The binder, a 92-residue minibinder, covers a surface of helices and loops on a WYL domain-containing protein from Bacteroidota, where hydrophobic side chains lie among several glutamates. Every structure and binding effect described here is a computer prediction, with nothing measured.

Target sequence: MPFNKEASIRYMIIDSCLTDRYKPFPSIFDLMEKCEVRLGKQFSVSTIQKDIKAMKEDEELGYMAPIRYSRSEDGYYYADENYTIKKVPLNSDEIESLEFAAGIL

Starting binder sequence: SKKLSEEEEEKARKLYRKLLKEGGIGEEVIEEYAEKKGISEEKVREIIVEAALKILRKEVKELPKDKKKLIKALKRSVFAVLHYLVYYLVNN

Backbone model:
């Protein structure tokens, strides 16, 4: 699957919704609305469903996020309350040091 | 400690470069990051290669012999770096 910048941003928006303590259990429509507001375009239910599936299962993406659906709350949640996709494998200092090394190359 | 040999790391670098340049992976992100930082796209590709290699070192003890598994591991590490670059671009 090719890398998609817009999808990457949608993953970040979905993560922000799933970690929001004030509005727990966002529905599929809550997620769609937040993406629409932040990106200035409409997204289908199918698109957001595919994003959630990719965050859960896509090995190349690598999040393997513990996203579950609660029928009683009618919304999505992280099964691990401390989970977020913001924990990247490299911190900013590591990236900056690589930029310096690449500049020497 | 170290798991990948120098030979394995150089093989990985060559394959990363092929994925990024010939495969066109992340072209939009590479262009935007290059412009934002005031550096060439080729420099950005090399930054991605070295960052992806650091991630790969954490994920594998040796390069997978199976071609499909090898490509999957390389793509995963590249995607992780590209998502970080998108995060940077959105927040700067």
């Amino acid at each position: 699957m090719p890398f998609n910048k817009e999808a990457s941003i949608r993953y970040m928006i979905i993560d922000s919704c799933l970690t929001d303590r004030y509005k727990p259990f966002p529905s599929i429509f809550d997620l769609m609305e937040k993406c629409e507001v932040r990106l200035g375009k409409q997204f289908s239910v199918s698109t957001i469903q595919k994003d959630i599936k990719a965050m859960k299962e896509d090995e190349e993406l690598g999040y393997m996020a513990p996203i579950r659906y609660s029928r009683s709350e009618d919304g999505y949640y992280y099964a691990d309350e401390n989970y977020t996709i913001k924990k990247v494998p490299l911190n900013s200092d590591e990236i900056e040091s690589l930029e310096f090394a690449a500049g020497i190359l | 400690s170290k798991k990948l040999s120098e030979e394995e790391e150089e093989k990985a670098r060559k394959l990363y470069r092929k994925l990024l340049k010939e495969g066109g992976i992340g072209e939009e992100v590479i262009e935007e990051y290059a412009e934002k930082k005031g550096i060439s796209e080729e420099k950005v590709r090399e930054i991605i290669v070295e960052a992806a290699l650091k991630i790969l070192r954490k994920e594998v003890k040796e390069l997978p012999k199976d071609k499909k598994k090898l490509i999957k591991a390389l793509k995963r590490s590249v995607f992780a770096v590209l998502h970080y670059l998108v995060y940077y671009l959105v927040n700067n």

Each candidate adds binder mutations to the parent, the best design so far, and is compared with it.

What happens when the starting binder receives I47T and K54S in helix 3 and K72I in helix 4? The calculation favors this candidate, which becomes the parent. Position 47 shifts from target Glu99 to Leu98, and position 54 trades contact with target Leu90 for a hydrogen bond to Glu94. Position 72 still touches target Glu59 but loses its salt bridge. Binder Tyr33 and Ala51 also engage target Leu98, and binder Lys58 pairs with target Glu94. No single mutation can be credited.

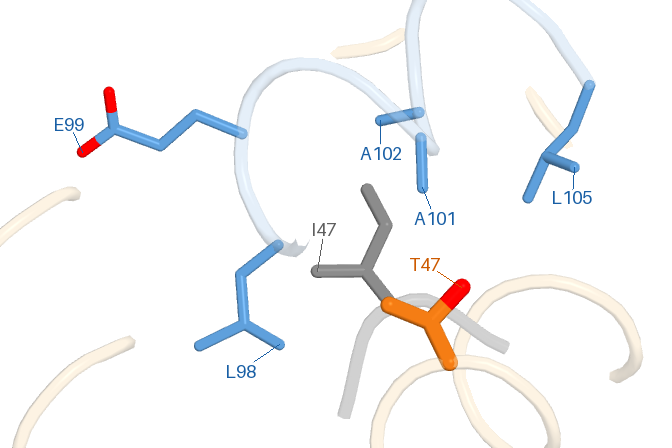
I47T near target Leu98, Glu99 and Ala102, with the old side chain gray, the new one orange and target residues blue. Only one of the repeated predictions is pictured each time, with dashes for its possible hydrogen bonds; some don't hold up in repeat predictions, and the text doesn't count them.

How do A80V and L82A, both in helix 4, fare? They are disfavored. Binder Val80 keeps target Pro89 and adds Leu90, while binder Ala82 still meets target Phe3. Alanine may cover that ring less well than leucine, though the contacts leave the cause open.

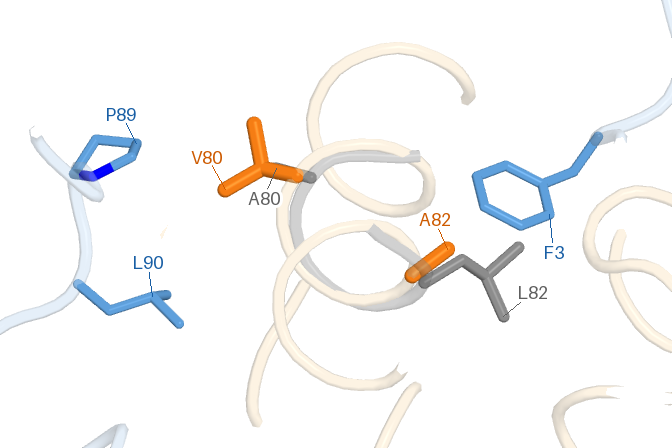
A80V and L82A with target Phe3, Pro89 and Leu90.

What comes of K58F in helix 3 with Y84F in helix 4? The calculation prefers the parent. Position 58 loses its salt bridge to target Glu94 and its hydrogen bond to the Pro89 backbone. Without its hydroxyl, position 84 cannot bond to target Glu99, and it retains only Leu98. These polar links probably matter.

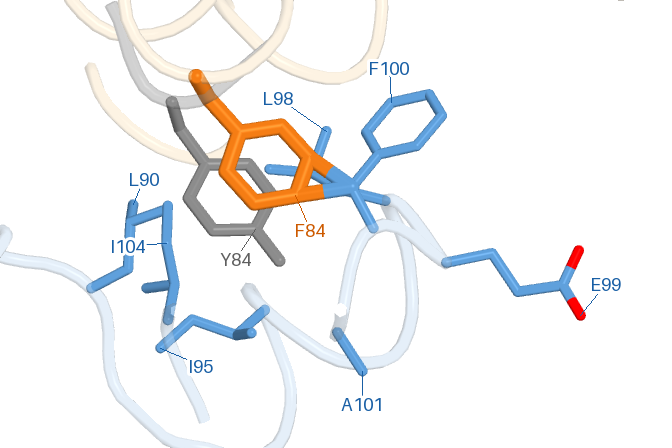
Y84F with target Leu90, Ile95, Leu98 and Glu99.

What about I25V in a loop and I71M in helix 4? This pair is favored and carried forward. Position 25 grazes target Phe3 before and after, while position 71 goes from brushing target Glu60 to having no lasting contact. The contacts do not explain the gain.

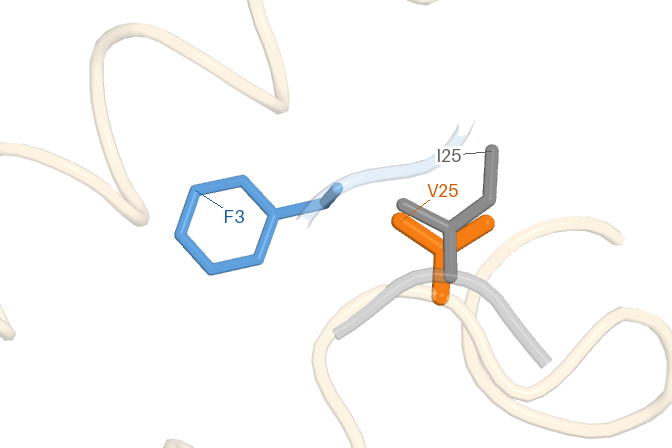
I25V beside target Phe3.

How does K37F in helix 2 fare alongside I72N and Y84I? The candidate is strongly disfavored. Positions 37 and 72 loosen their hold on target Ala102 and Glu59, respectively. Binder Ile84 keeps target Val88 and Leu98 but loses Ile95 and the Glu99 hydrogen bond. Binder Tyr88 bonds to that glutamate instead, apparently without making up the loss.

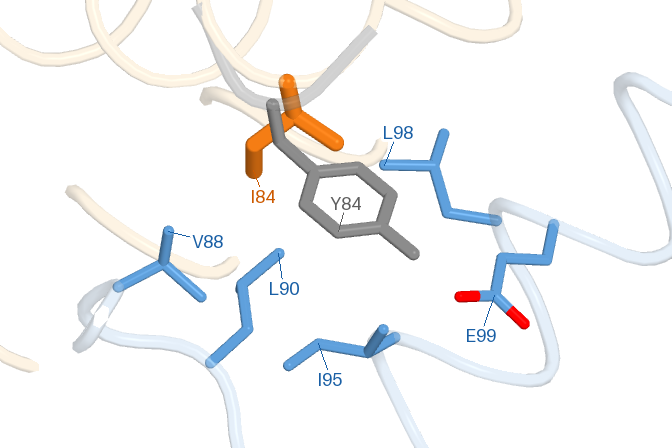
Y84I with target Val88, Ile95, Leu98 and Glu99.

What follows from V81L and L82E in helix 4? The calculation disfavors them heavily. In the parent, binder Val81 rests against target Leu98 and binder Leu82 against target Phe3. The candidate yields no reliable bound arrangement, so its contacts are unknown. A charge beside a hydrophobic ring is one plausible cause.

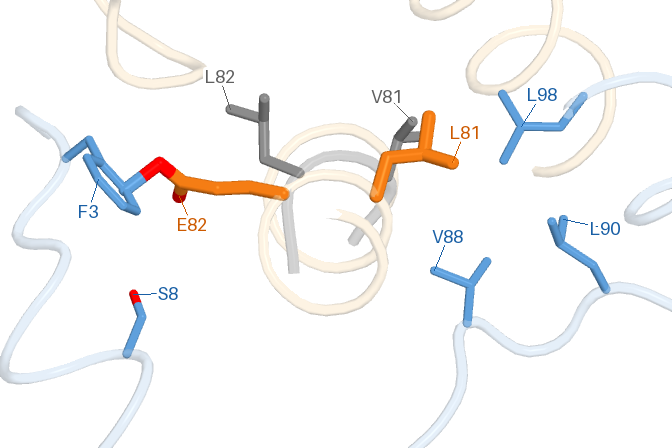
V81L and L82E with target Phe3 and Leu98.

Where does combining V25P, S54G and H83M lead? It is disfavored. Position 25 still grazes target Phe3, but glycine at 54 gives up the hydrogen bond to target Glu94 and may weaken helix 3. In helix 4, Met83 keeps the histidine's contacts with target Phe3, Ser8, Tyr11 and Leu61, without its Ser8 hydrogen bond.

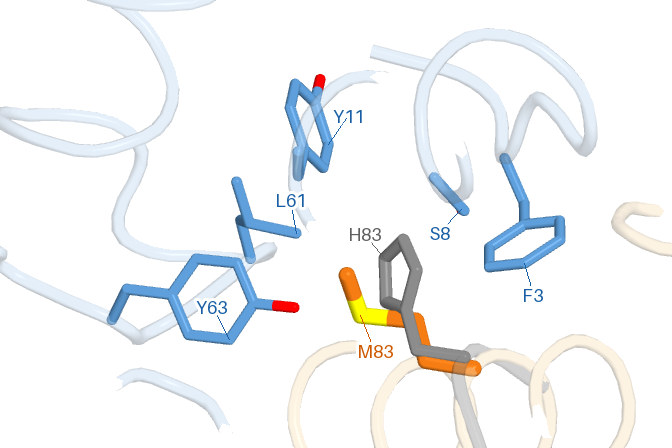
H83M among target Phe3, Ser8, Tyr11 and Leu61.

How does the calculation treat E32Q in helix 2 with R76D in helix 4? It favors the parent by a wide margin. The salt bridge from position 32 to target Lys5 becomes a neutral hydrogen bond. Position 76 moves from target Gly62 to Glu60, placing two acids together, which probably causes repulsion.

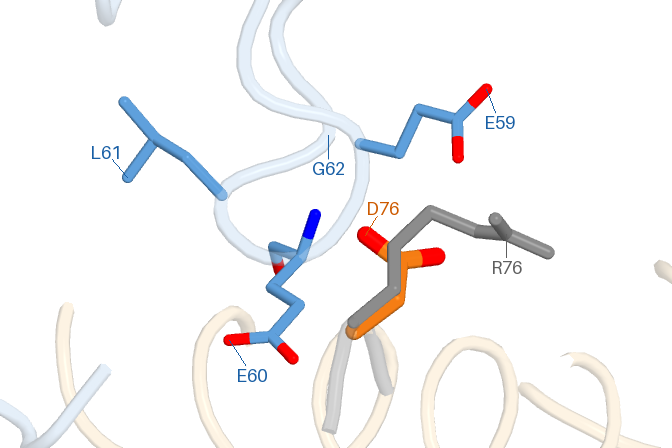
R76D beside target Glu59, Glu60 and Gly62.

And I72L, R76H and A80V together? These are disfavored. Binder Leu72 adds target Glu60 to its Glu59 contact, and binder Val80 stays on target Pro89. Binder His76 leaves target Gly62 for Glu60. Losing arginine's positive charge near this acidic loop may contribute.

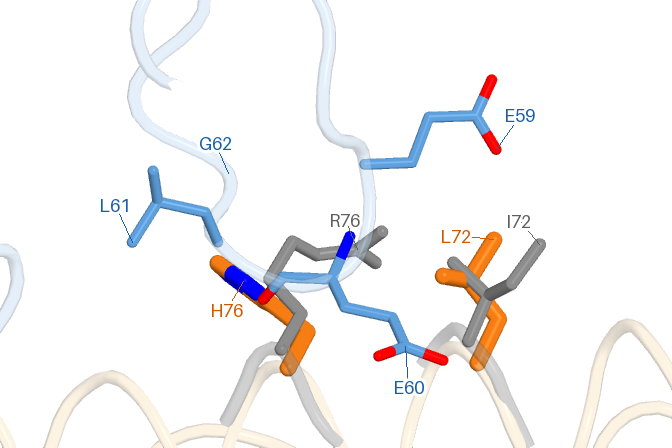
R76H and I72L with target Glu59, Glu60 and Gly62.

What is the effect of H83L and Y87H in helix 4? The calculation finds them about level with the parent, which stays. Binder Leu83 loses target Tyr11 and the Ser8 hydrogen bond but gains Tyr63, while binder His87 only skims target Met12, where tyrosine sat firmly. Hydrophobic contact may be able to replace the hydrogen bond at 83.

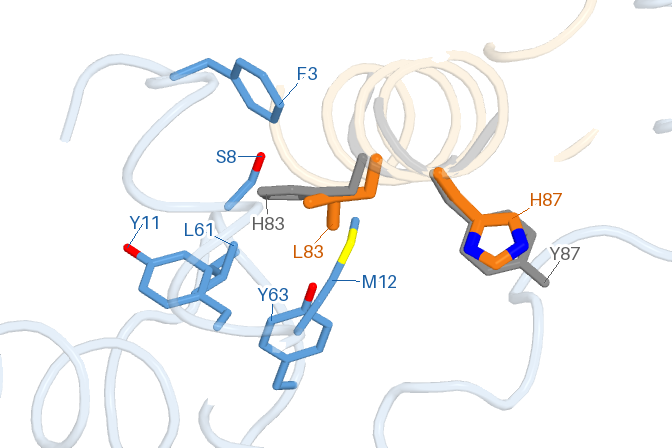
H83L and Y87H with target Phe3, Ser8, Met12 and Tyr63.

How do R76N, L82F and Y84Q perform? They are sharply disfavored. Binder Asn76 only brushes the target loop from Glu59 to Gly62, and binder Phe82 stays against target Phe3. Binder Gln84 retains target Val88 but loses Ile95, Leu98 and the Glu99 bond, suggesting that polarity cannot replace the tyrosine ring.

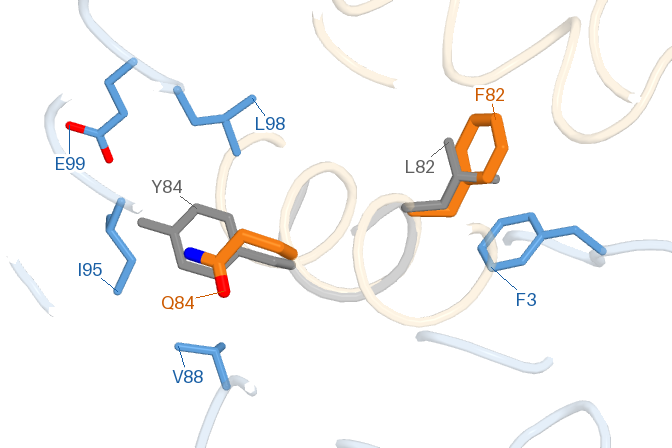
Y84Q and L82F with target Phe3, Val88, Ile95, Leu98 and Glu99.

What happens with H83Y and Y88H, both in helix 4? The parent is strongly favored over them. Binder Tyr83 touches the same target residues as histidine but lacks the Ser8 hydrogen bond, and position 88 largely lets go of target Glu99. Binder Tyr33 and Ala51 lose target Leu98, hinting at a wider shift in fit.

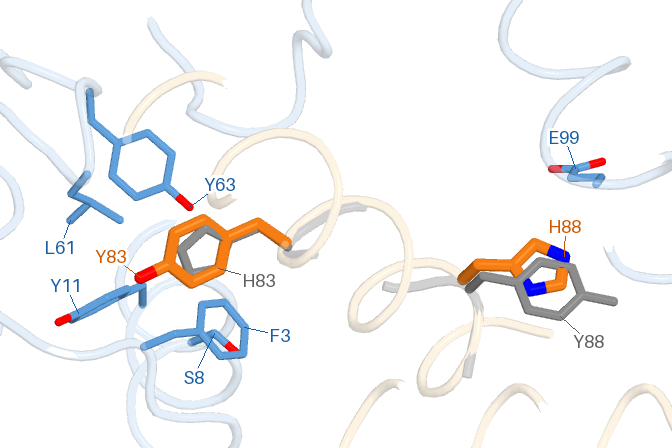
H83Y and Y88H with target Phe3, Ser8, Tyr11 and Glu99.

What results from R13K in helix 1 with R76I and H83R? The calculation disfavors the combination. Position 13 stays off the interface, and position 76 trades target Gly62 for Glu60. Binder Arg83 keeps target Phe3 and bonds to Tyr63 and the Leu61 backbone, but abandons Ser8 and Tyr11. New hydrogen bonds evidently do not ensure a gain.

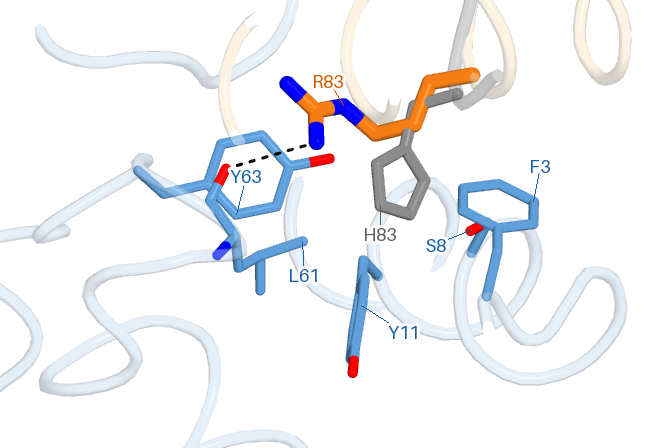
H83R with target Phe3, Ser8, Leu61 and Tyr63.

How does L15E in helix 1 fare with H83N? This candidate is favored and becomes the parent. Neither residue at 15 holds on to the target. Binder Asn83 gives up target Tyr11 and Leu61 but keeps Phe3 and hydrogen-bonds to both Ser8 and Tyr63, while binder Leu85 gains target Leu98. The compact amide plausibly suits these two hydroxyls, though its effect is not isolated.

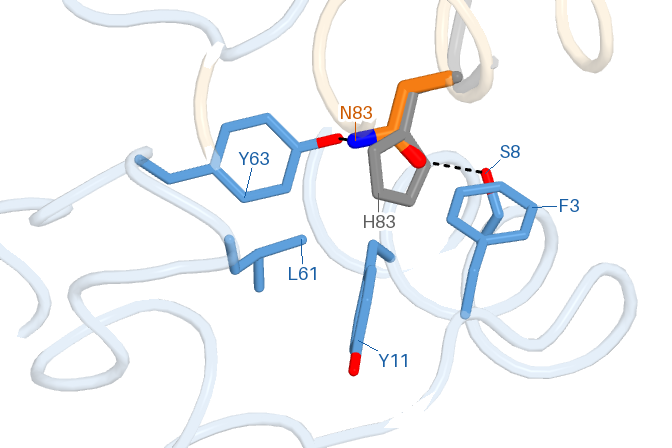
H83N with target Phe3, Ser8 and Tyr63.

What do L82M and N83R do? The calculation disfavors them by a large margin. Position 82 remains on target Phe3. Arginine at 83 keeps the bond to target Tyr63 but exchanges the Ser8 bond for one to the Leu61 backbone. Binder Val86 and Tyr87 lose target Ser8 and Met12, respectively, so the long side chain may displace helix 4.

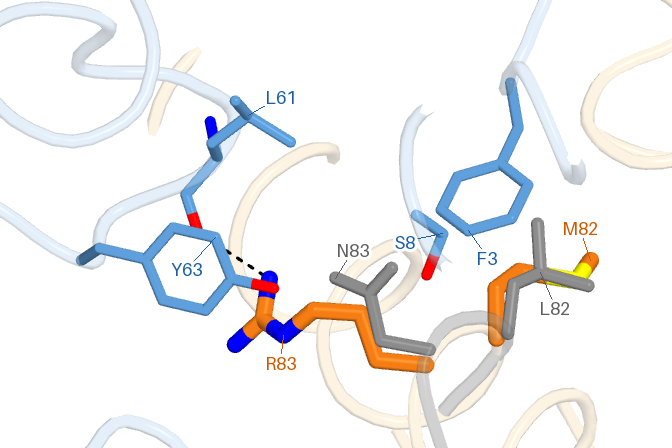
N83R and L82M with target Phe3, Ser8, Leu61 and Tyr63.

What about E32F with R76Q? They are heavily disfavored. Binder Phe32 loses the salt bridge to target Lys5, although binder Glu28 forms one instead. Binder Gln76 keeps target Gly62 and bonds to the Glu59 backbone, but lacks arginine's charge. Farther away, binder Ile55 and Lys58 release target Pro89, which may add to the cost.

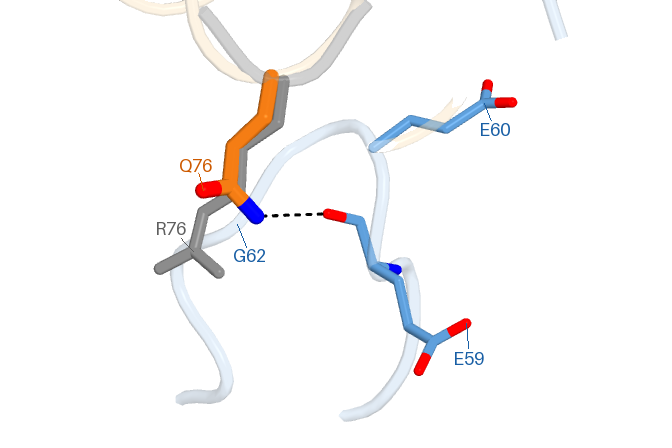
R76Q with target Glu59, Glu60 and Gly62.

How does V29S in helix 2 fare with Y84K? The pair is strongly disfavored. Serine at 29 hardly reaches target Phe3 and Lys5, which valine covered. Binder Lys84 keeps only target Val88, losing Ile95, Leu98 and Glu99. Both mutations remove hydrophobic contact, the likely cause.

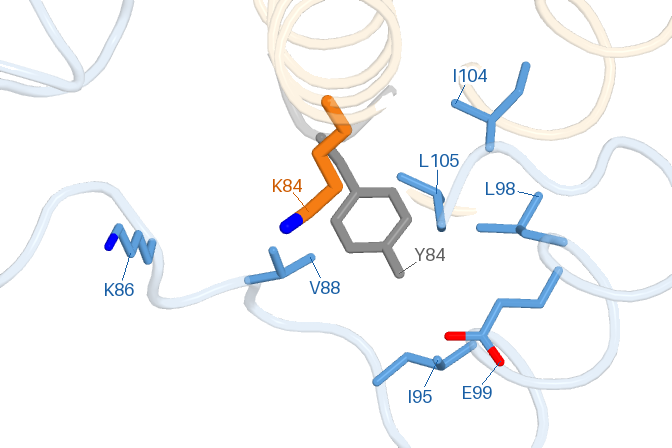
Y84K with target Val88, Ile95, Leu98 and Glu99.

The best design overall carries L15E, I25V, I47T, K54S, I71M, K72I and H83N. The calculation favors it greatly over the start and models its interface with confidence.

Final binder sequence: SKKLSEEEEEKARKEYRKLLKEGGVGEEVIEEYAEKKGISEEKVRETIVEAALSILRKEVKELPKDKKKLMIALKRSVFAVLNYLVYYLVNN

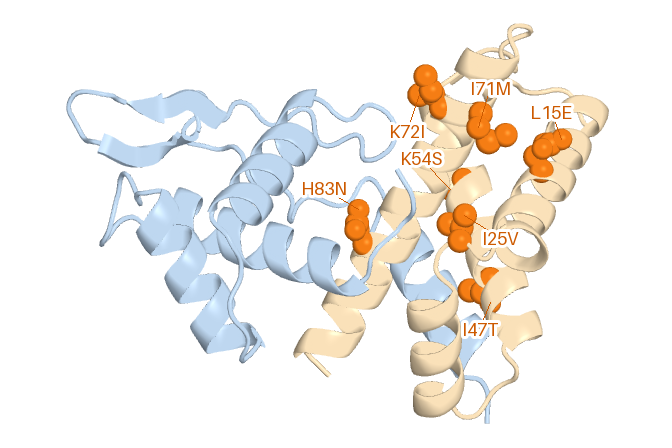
The final complex, with the target pale blue, the binder pale orange and side chains that differ from the start as orange spheres.

Since the mutations came in groups, preferences at single positions are inferences. The predictions favor an interface carried by helix 4, with hydrophobic side chains at binder positions 79, 82 and 86, joined by 29, around target Phe3, and at 81 and 85 against target Leu98. They favor tyrosine at 84, which covers target Val88, Ile95 and Leu98 while bonding to Glu99, and a compact polar residue at 83, such as asparagine, between target Ser8 and Tyr63.

Around this core, they favor binder Glu32 opposite target Lys5, binder Ser54 and Lys58 at target Glu94, and binder Arg76 beside the target's acidic loop. They argue against replacing Tyr84 or Arg76, putting arginine or tyrosine at 83, or placing an acid at 76 or 82.